# Fitting a Nanobody to a Mixed Acidic and Nonpolar Surface

Where nonpolar side chains lie beside carboxylates, a binding partner must cover the former without stranding the latter away from water. A response regulator from Nitratireductor posed this problem to a nanobody, at a site formed by helices and a loop. All structures and outcomes below were computed, not measured.

Target sequence: MKQKLLDGLQIMLVEEEALIAMDMEQLCYDNGAARVVTFGTLSSAAAHAATASVDAAILDIRLQGQWATELGHTLAARQVPFIFATSYTDAEPIFTEFPGAIIVPKPYSDTELMQALVQATRTVRSRESS

Starting nanobody: QVQLQESGGGLVQAGDSLRLSCAASGRTDSIKTMGWFRQAPGKEREFVAGILWSGSITHYADFVKGRFTISRDNVKNTVYLQMNSLKPEDTAVYYCAARGYLYRDDPSRYASYWGQGTQVTVSS

Residues are numbered sequentially along each chain, not by an antibody convention. Every substitution was in the binder, and each design was compared with the baseline, the best design up to that point.

At the start, the binder's framework residues Phe37 and Phe47 rested on target Leu19 and Ala18, while CDR2 met target Met22 and Gln26. Binder Lys32 and Arg99 formed salt bridges with target Asp110 and Asp23, respectively, and CDR3 reached the target loop from Pro107 to Ser109.

## 1. Gly50Leu/Leu52Ile/Ile57Met

Gly50Leu/Leu52Ile/Ile57Met brought a large loss of predicted affinity, and no reliable pose emerged. In CDR2, Gly50 had grazed target Leu19 and Met22, Leu52 had rested on target Gln26, and Ile57 had lightly met the same helix. Glycine can occupy spaces that admit no side chain, so crowding by Leu50 is plausible, though it was not tested alone.

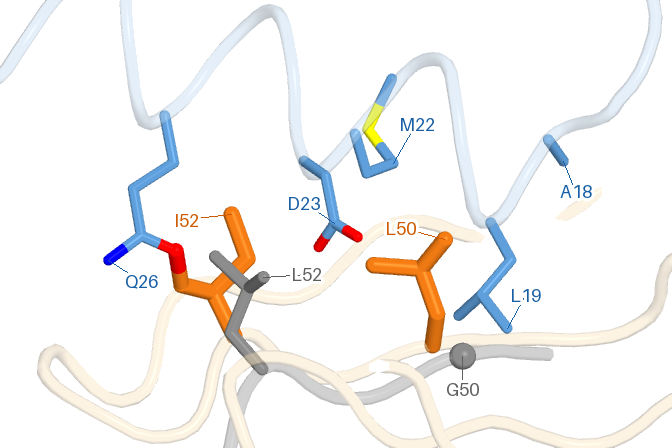
Leu52Ile and Gly50Leu near target Leu19, Met22 and Gln26, with old side chains gray, new ones orange and target residues blue. In every panel, a dashed line is a polar contact in that particular model; some don't hold up in repeat predictions, and the text doesn't count them.

## 2. Lys32Arg/Met34Val/Leu52Ile

With Lys32Arg/Met34Val/Leu52Ile, predicted binding improved. In CDR1, Lys32 had formed a salt bridge only with target Asp110, whereas Arg32 also paired with Asp23, probably helped by its broad guanidinium group. Ile52 kept the contact with target Gln26 and added Met22, while Val34, like the methionine, only brushed Leu19. Binder Ser108 lost its backbone hydrogen bond to target Ser109. This design became the baseline.

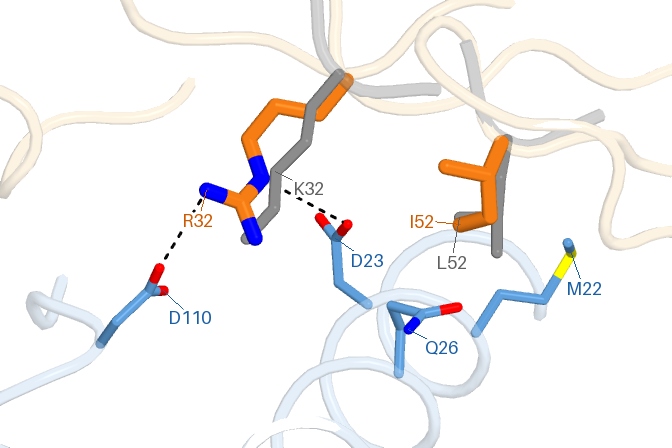
Lys32Arg and Leu52Ile with target Met22, Asp23, Gln26 and Asp110.

## 3. Arg32Phe/Ile51Tyr

For Arg32Phe/Ile51Tyr, modelled binding worsened sharply, leaving no dependable pose. Phenylalanine could not replace the salt bridges from Arg32 to target Asp23 and Asp110. Tyrosine also added bulk in CDR2, where Ile51 had scarcely reached target Met22. Either change could have been responsible.

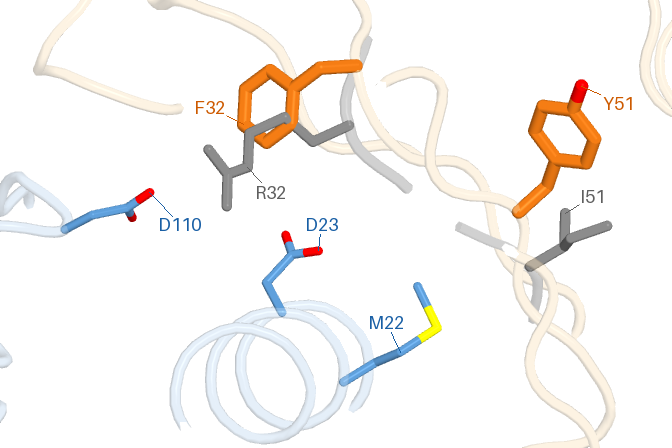
Arg32Phe and Ile51Tyr with target Met22, Asp23 and Asp110.

## 4. Thr33Ser/Ser108Tyr/Ala111Lys

The Thr33Ser/Ser108Tyr/Ala111Lys change increased the binder's predicted affinity. Thr33 had skimmed target Leu19 and Asp23; the smaller Ser33 hydrogen-bonded to Asp23, although Arg32 lost its salt bridge there. In CDR3, Tyr108 touched target Ser109 more lightly than serine had, and position 111 still made no steady contact.

Nearby, binder Pro107 settled against target Ser109, and binder Arg109 gained a hydrogen bond to the backbone of target Pro107 and a salt bridge with Glu112. The benefit may thus have come from either loop. All three substitutions were carried forward.

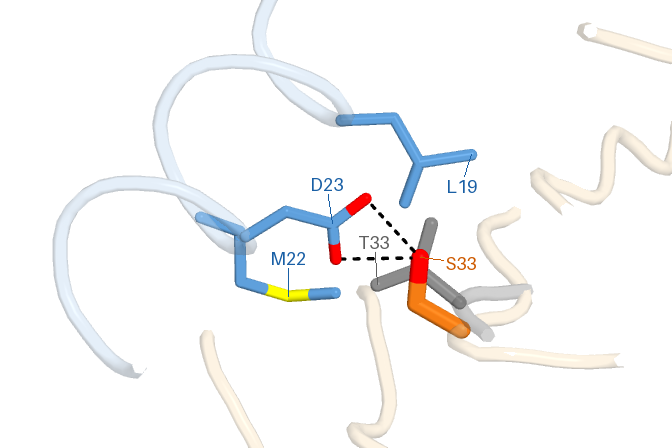
Thr33Ser with target Leu19, Met22 and Asp23.

## 5. Thr58Ile/Arg99Asp

Once Thr58Ile/Arg99Asp was introduced, the nanobody was predicted to bind more tightly. The local chemistry at position 99 does not explain this: arginine had lain against target Leu19 and Ile20 and paired with Asp23, whereas aspartate put a like charge beside Asp23.

The new contacts arose in CDR2. Ile58 now grazed target Met22, Ile57 packed against target Glu25 and Gln26, and His59 hydrogen-bonded to Glu25. Better seating on this helix may have outweighed the repulsion. Both substitutions entered the baseline.

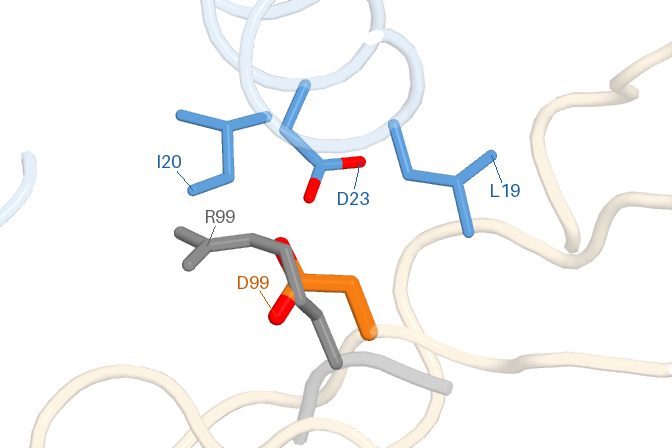
Arg99Asp with target Leu19, Ile20 and Asp23.

## 6. Arg109Tyr/Tyr110Asp

With Arg109Tyr/Tyr110Asp, computed binding held about level with the baseline. Binder Arg109 had contacted target Pro107 and Glu112; the tyrosine instead lay against target Tyr108 and hydrogen-bonded to target Asp110. Binder position 110 lost its packing on target Tyr108, and binder Tyr101 its hydrogen bond to target Asp110. Gains and losses apparently cancelled, and the baseline stood.

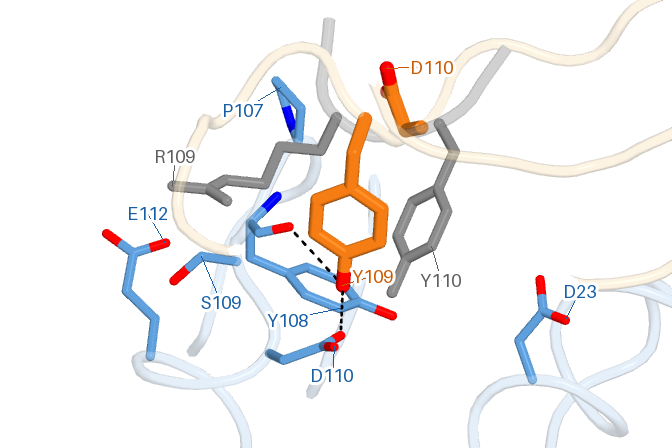
Arg109Tyr and Tyr110Asp with target Pro107, Tyr108, Asp110 and Glu112.

## 7. Ser33Asn/Asp106Ser

Ser33Asn/Asp106Ser caused a large drop in predicted affinity. Asn33 kept the hydrogen bond to target Asp23 and added packing and a backbone hydrogen bond at Leu19. However, the pose shifted, and binder Arg109 no longer rested on target Pro107. The longer amide may have displaced the binder, or Asp106, which had no steady target contact, may have supported CDR3. Extra local contacts did not ensure a better prediction.

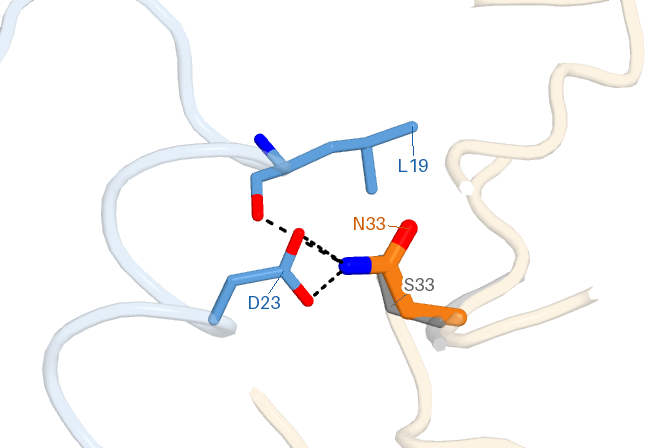
Ser33Asn with target Leu19 and Asp23.

## 8. Gly55Glu/Pro107Ile

For Gly55Glu/Pro107Ile, expected binding deteriorated greatly. Gly55 had brushed target Gln26, whereas glutamate brought negative charge near target Asp30. Binder Ile107 only grazed target Pro107, where the binder's proline had held no steady contact in the baseline. Although Phe37 gained packing on target Ala18, Ile57 and His59 lost hold of target Glu25, and Tyr101 of target Asp110. Repulsion and altered loop shapes are both plausible causes.

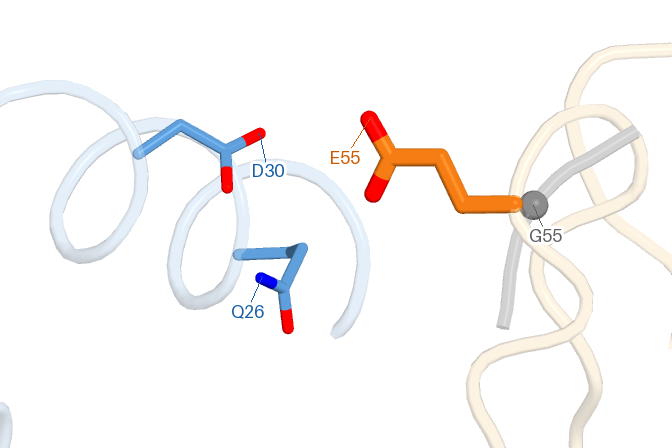
Gly55Glu with target Gln26 and Asp30, the earlier binder superposed on the new pose.

## 9. Ser33Ala/Gly35Gln/Asp99Leu

In the case of Ser33Ala/Gly35Gln/Asp99Leu, predicted binding became far worse, and no credible pose was found. Alanine removed the hydroxyl that had bonded to target Asp23, and glutamine added bulk where Gly35 had skimmed target Leu19. Leu99 removed the like charge beside Asp23, but any relief was insufficient.

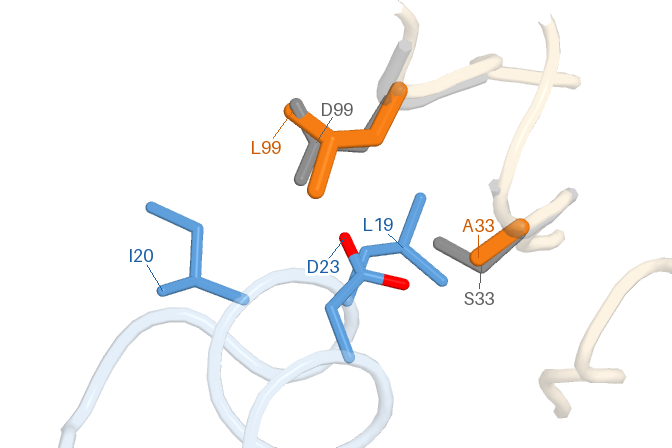
Asp99Leu and Ser33Ala, superposed on the baseline pose, with target Leu19, Ile20 and Asp23.

## 10. Gly50Tyr/Ile57Gln/His59Leu

The Gly50Tyr/Ile57Gln/His59Leu change greatly decreased modelled affinity and left the pose uncertain. Ile57 had lain along target Glu25, Gln26 and Tyr29, and His59 had covered Met22 while hydrogen-bonding to Glu25. Glutamine made the first position polar, and leucine could not supply that hydrogen bond. As in design 1, Gly50 was also enlarged, again suggesting little room near target Leu19 and Met22.

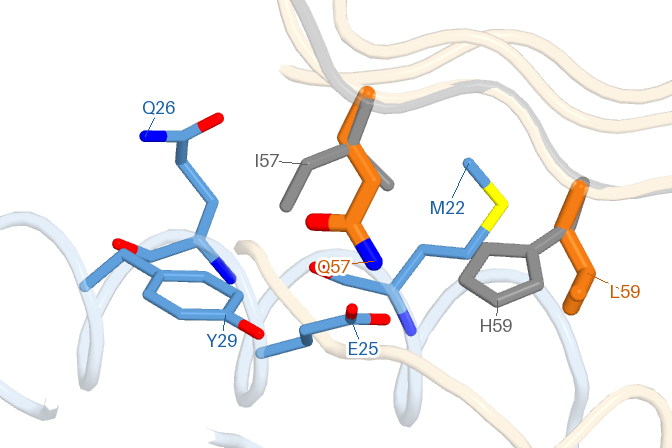
Ile57Gln and His59Leu, superposed on the baseline pose, with target Met22, Glu25, Gln26 and Tyr29.

## 11. Arg32Lys/Ile57Gly

Once Arg32Lys/Ile57Gly was introduced, the nanobody became a much weaker predicted binder, without a reliable pose. In the baseline model, Arg32 had again paired with both target Asp23 and Asp110. Lysine preserved the charge and had been tolerated in the starting design. Suspicion therefore falls more on Gly57, which removed the side chain covering target Glu25, Gln26 and Tyr29.

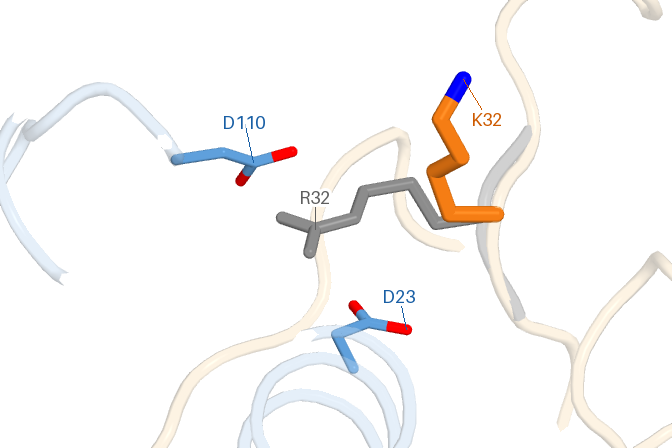
Arg32Lys, superposed on the baseline pose, with target Asp23 and Asp110.

## 12. Ile51Lys/Ile52Asp/Pro107Trp

With Ile51Lys/Ile52Asp/Pro107Trp, computed binding fell far below the baseline, and no trustworthy pose remained. Aspartate replaced the nonpolar contact of Ile52 with target Met22 and Gln26, probably a costly place to bury a carboxylate. Ile51 had only grazed Met22 and binder Pro107 had lacked steady contact, but replacing them could have disturbed the binder's own structure.

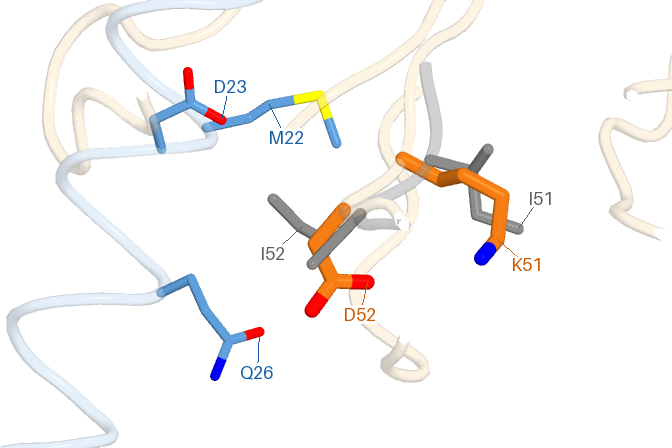
Ile52Asp and Ile51Lys, superposed on the baseline pose, with target Met22, Asp23 and Gln26.

## 13. Ser56Pro/Arg109Ser

Ser56Pro/Arg109Ser produced a gain in predicted affinity. Pro56, like the serine, only brushed target Gln26. Binder Ser109 gave up arginine's contacts with target Pro107 and Glu112, while binder Tyr101 and Tyr110 lost theirs with target Asp110 and Tyr108.

In exchange, binder Asp105 hydrogen-bonded to target Ser109 and to the side chain and backbone of Thr111. Hydroxyls and backbone amides suit a carboxylate, and the smaller residue at 109 may have let CDR3 reach them, although proline could also have helped by stiffening CDR2. This design became the baseline.

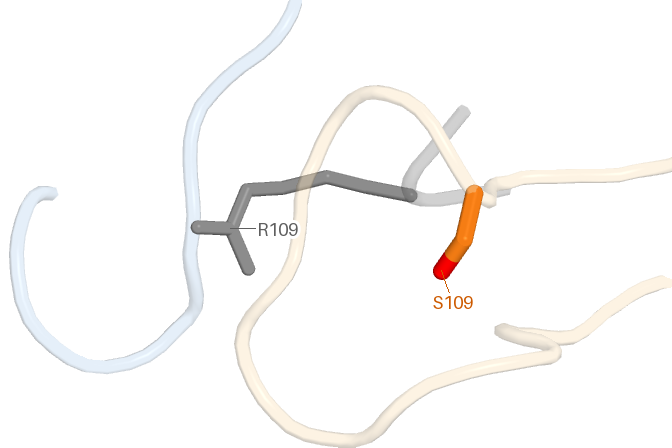
Arg109Ser, with the earlier binder superposed on the new pose and no target residue near enough to be drawn.

## 14. Gly35Ile/Asp99Ile/Asp105Ser

For Gly35Ile/Asp99Ile/Asp105Ser, predicted binding deteriorated steeply, with no convincing pose. Ser105 removed the carboxylate that had engaged target Ser109 and Thr111. As in design 9, Gly35 was enlarged near target Leu19 and position 99 became nonpolar beside target Asp23. Those two changes always came together, so their effects could not be separated.

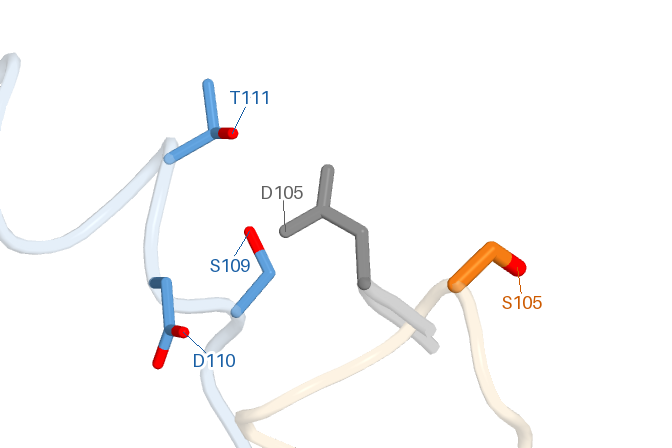
Asp105Ser, superposed on the baseline pose, with target Ser109, Asp110 and Thr111.

## 15. Asp99Arg/Leu102Ala

In the case of Asp99Arg/Leu102Ala, modelled binding held steady. Arg99 replaced the like-charge encounter with a salt bridge to target Asp23 and packed against Leu19 and Ile20. Ala102, unlike the leucine, met target Ser109 and used its backbone to hydrogen-bond with target Asp110. Binder Arg32 gained contacts with target Asp23 and Gln26, and binder Tyr110 with target Lys106.

However, Asp105 lost its hydrogen bonds to target Ser109 and Thr111. The two arrangements appeared comparably favorable, and the baseline was retained.

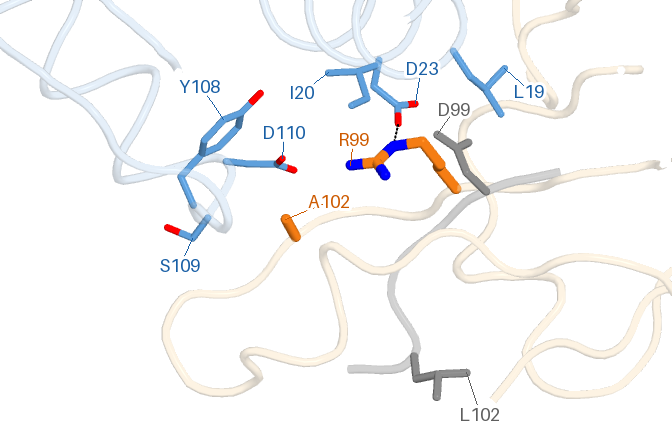
Asp99Arg and Leu102Ala with target Leu19, Ile20, Asp23, Ser109 and Asp110.

## 16. Ile51Leu/Asp105Ser/Tyr108Phe

The Ile51Leu/Asp105Ser/Tyr108Phe change decreased predicted affinity. Leu51 grazed target Met22 as isoleucine had, but Ser105 lost the hydrogen bonds to target Ser109 and Thr111, and binder Phe108 touched target Pro107 more lightly than tyrosine had. Since the other two substitutions were conservative, the missing carboxylate is the likeliest cause.

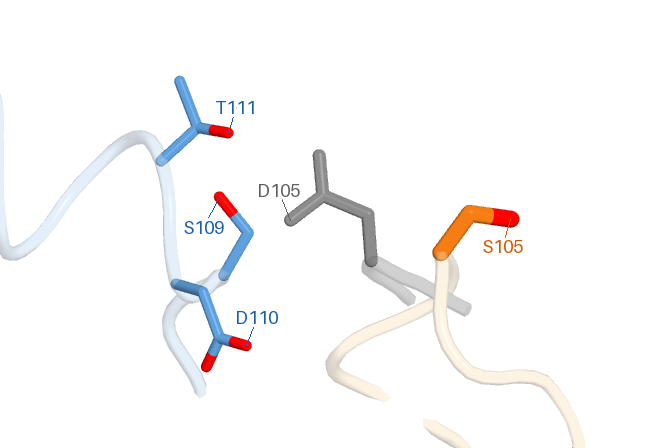
Asp105Ser with target Ser109, Asp110 and Thr111.

## What the Target Asks of a Binder

Design 13 was the best overall, with a confidently modelled interface and predicted binding far better than at the start. It accumulated the substitutions of designs 2, 4, 5 and 13.

Final nanobody: QVQLQESGGGLVQAGDSLRLSCAASGRTDSIRSVGWFRQAPGKEREFVAGIIWSGPIIHYADFVKGRFTISRDNVKNTVYLQMNSLKPEDTAVYYCAADGYLYRDDPYSYKSYWGQGTQVTVSS

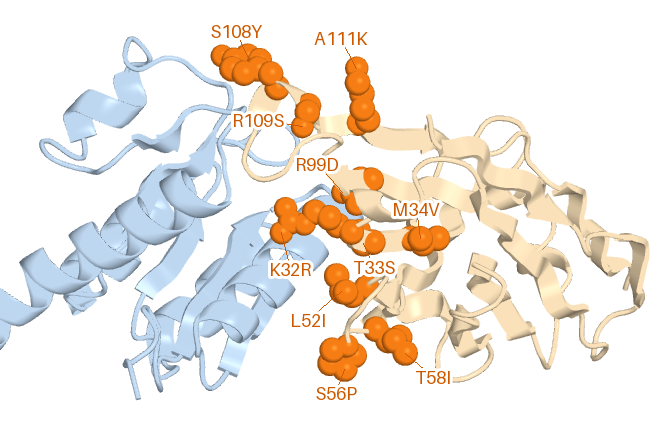
The final complex, with the target pale blue, the binder pale orange and side chains that differ from the start as orange spheres.

No substitution was tested alone, so individual preferences remain inferences. Along the target helix, the predictions favor nonpolar cover: binder Phe37 on target Leu19, Phe47 on Ala18, Ile52 on Met22 and Gln26, and Ile57 across Glu25, Gln26 and Tyr29. Binder His59 both covers target Met22 and hydrogen-bonds to Glu25.

At the target's aspartates, they favor a cation at binder position 32, preferably arginine, to pair with Asp110, and a small hydroxyl at 33 for Asp23. Position 99 accommodated arginine or aspartate, so its salt bridge appears dispensable. In CDR3, they favor Asp105 for target Ser109 and Thr111, unless other contacts compensate, with binder Pro107 and Tyr108 lying against the target loop.

The predictions argue against enlarging binder Gly35 or Gly50, making position 32 or 99 nonpolar, introducing charge at 52, replacing Ile57, or placing a carboxylate at 55 near target Asp30.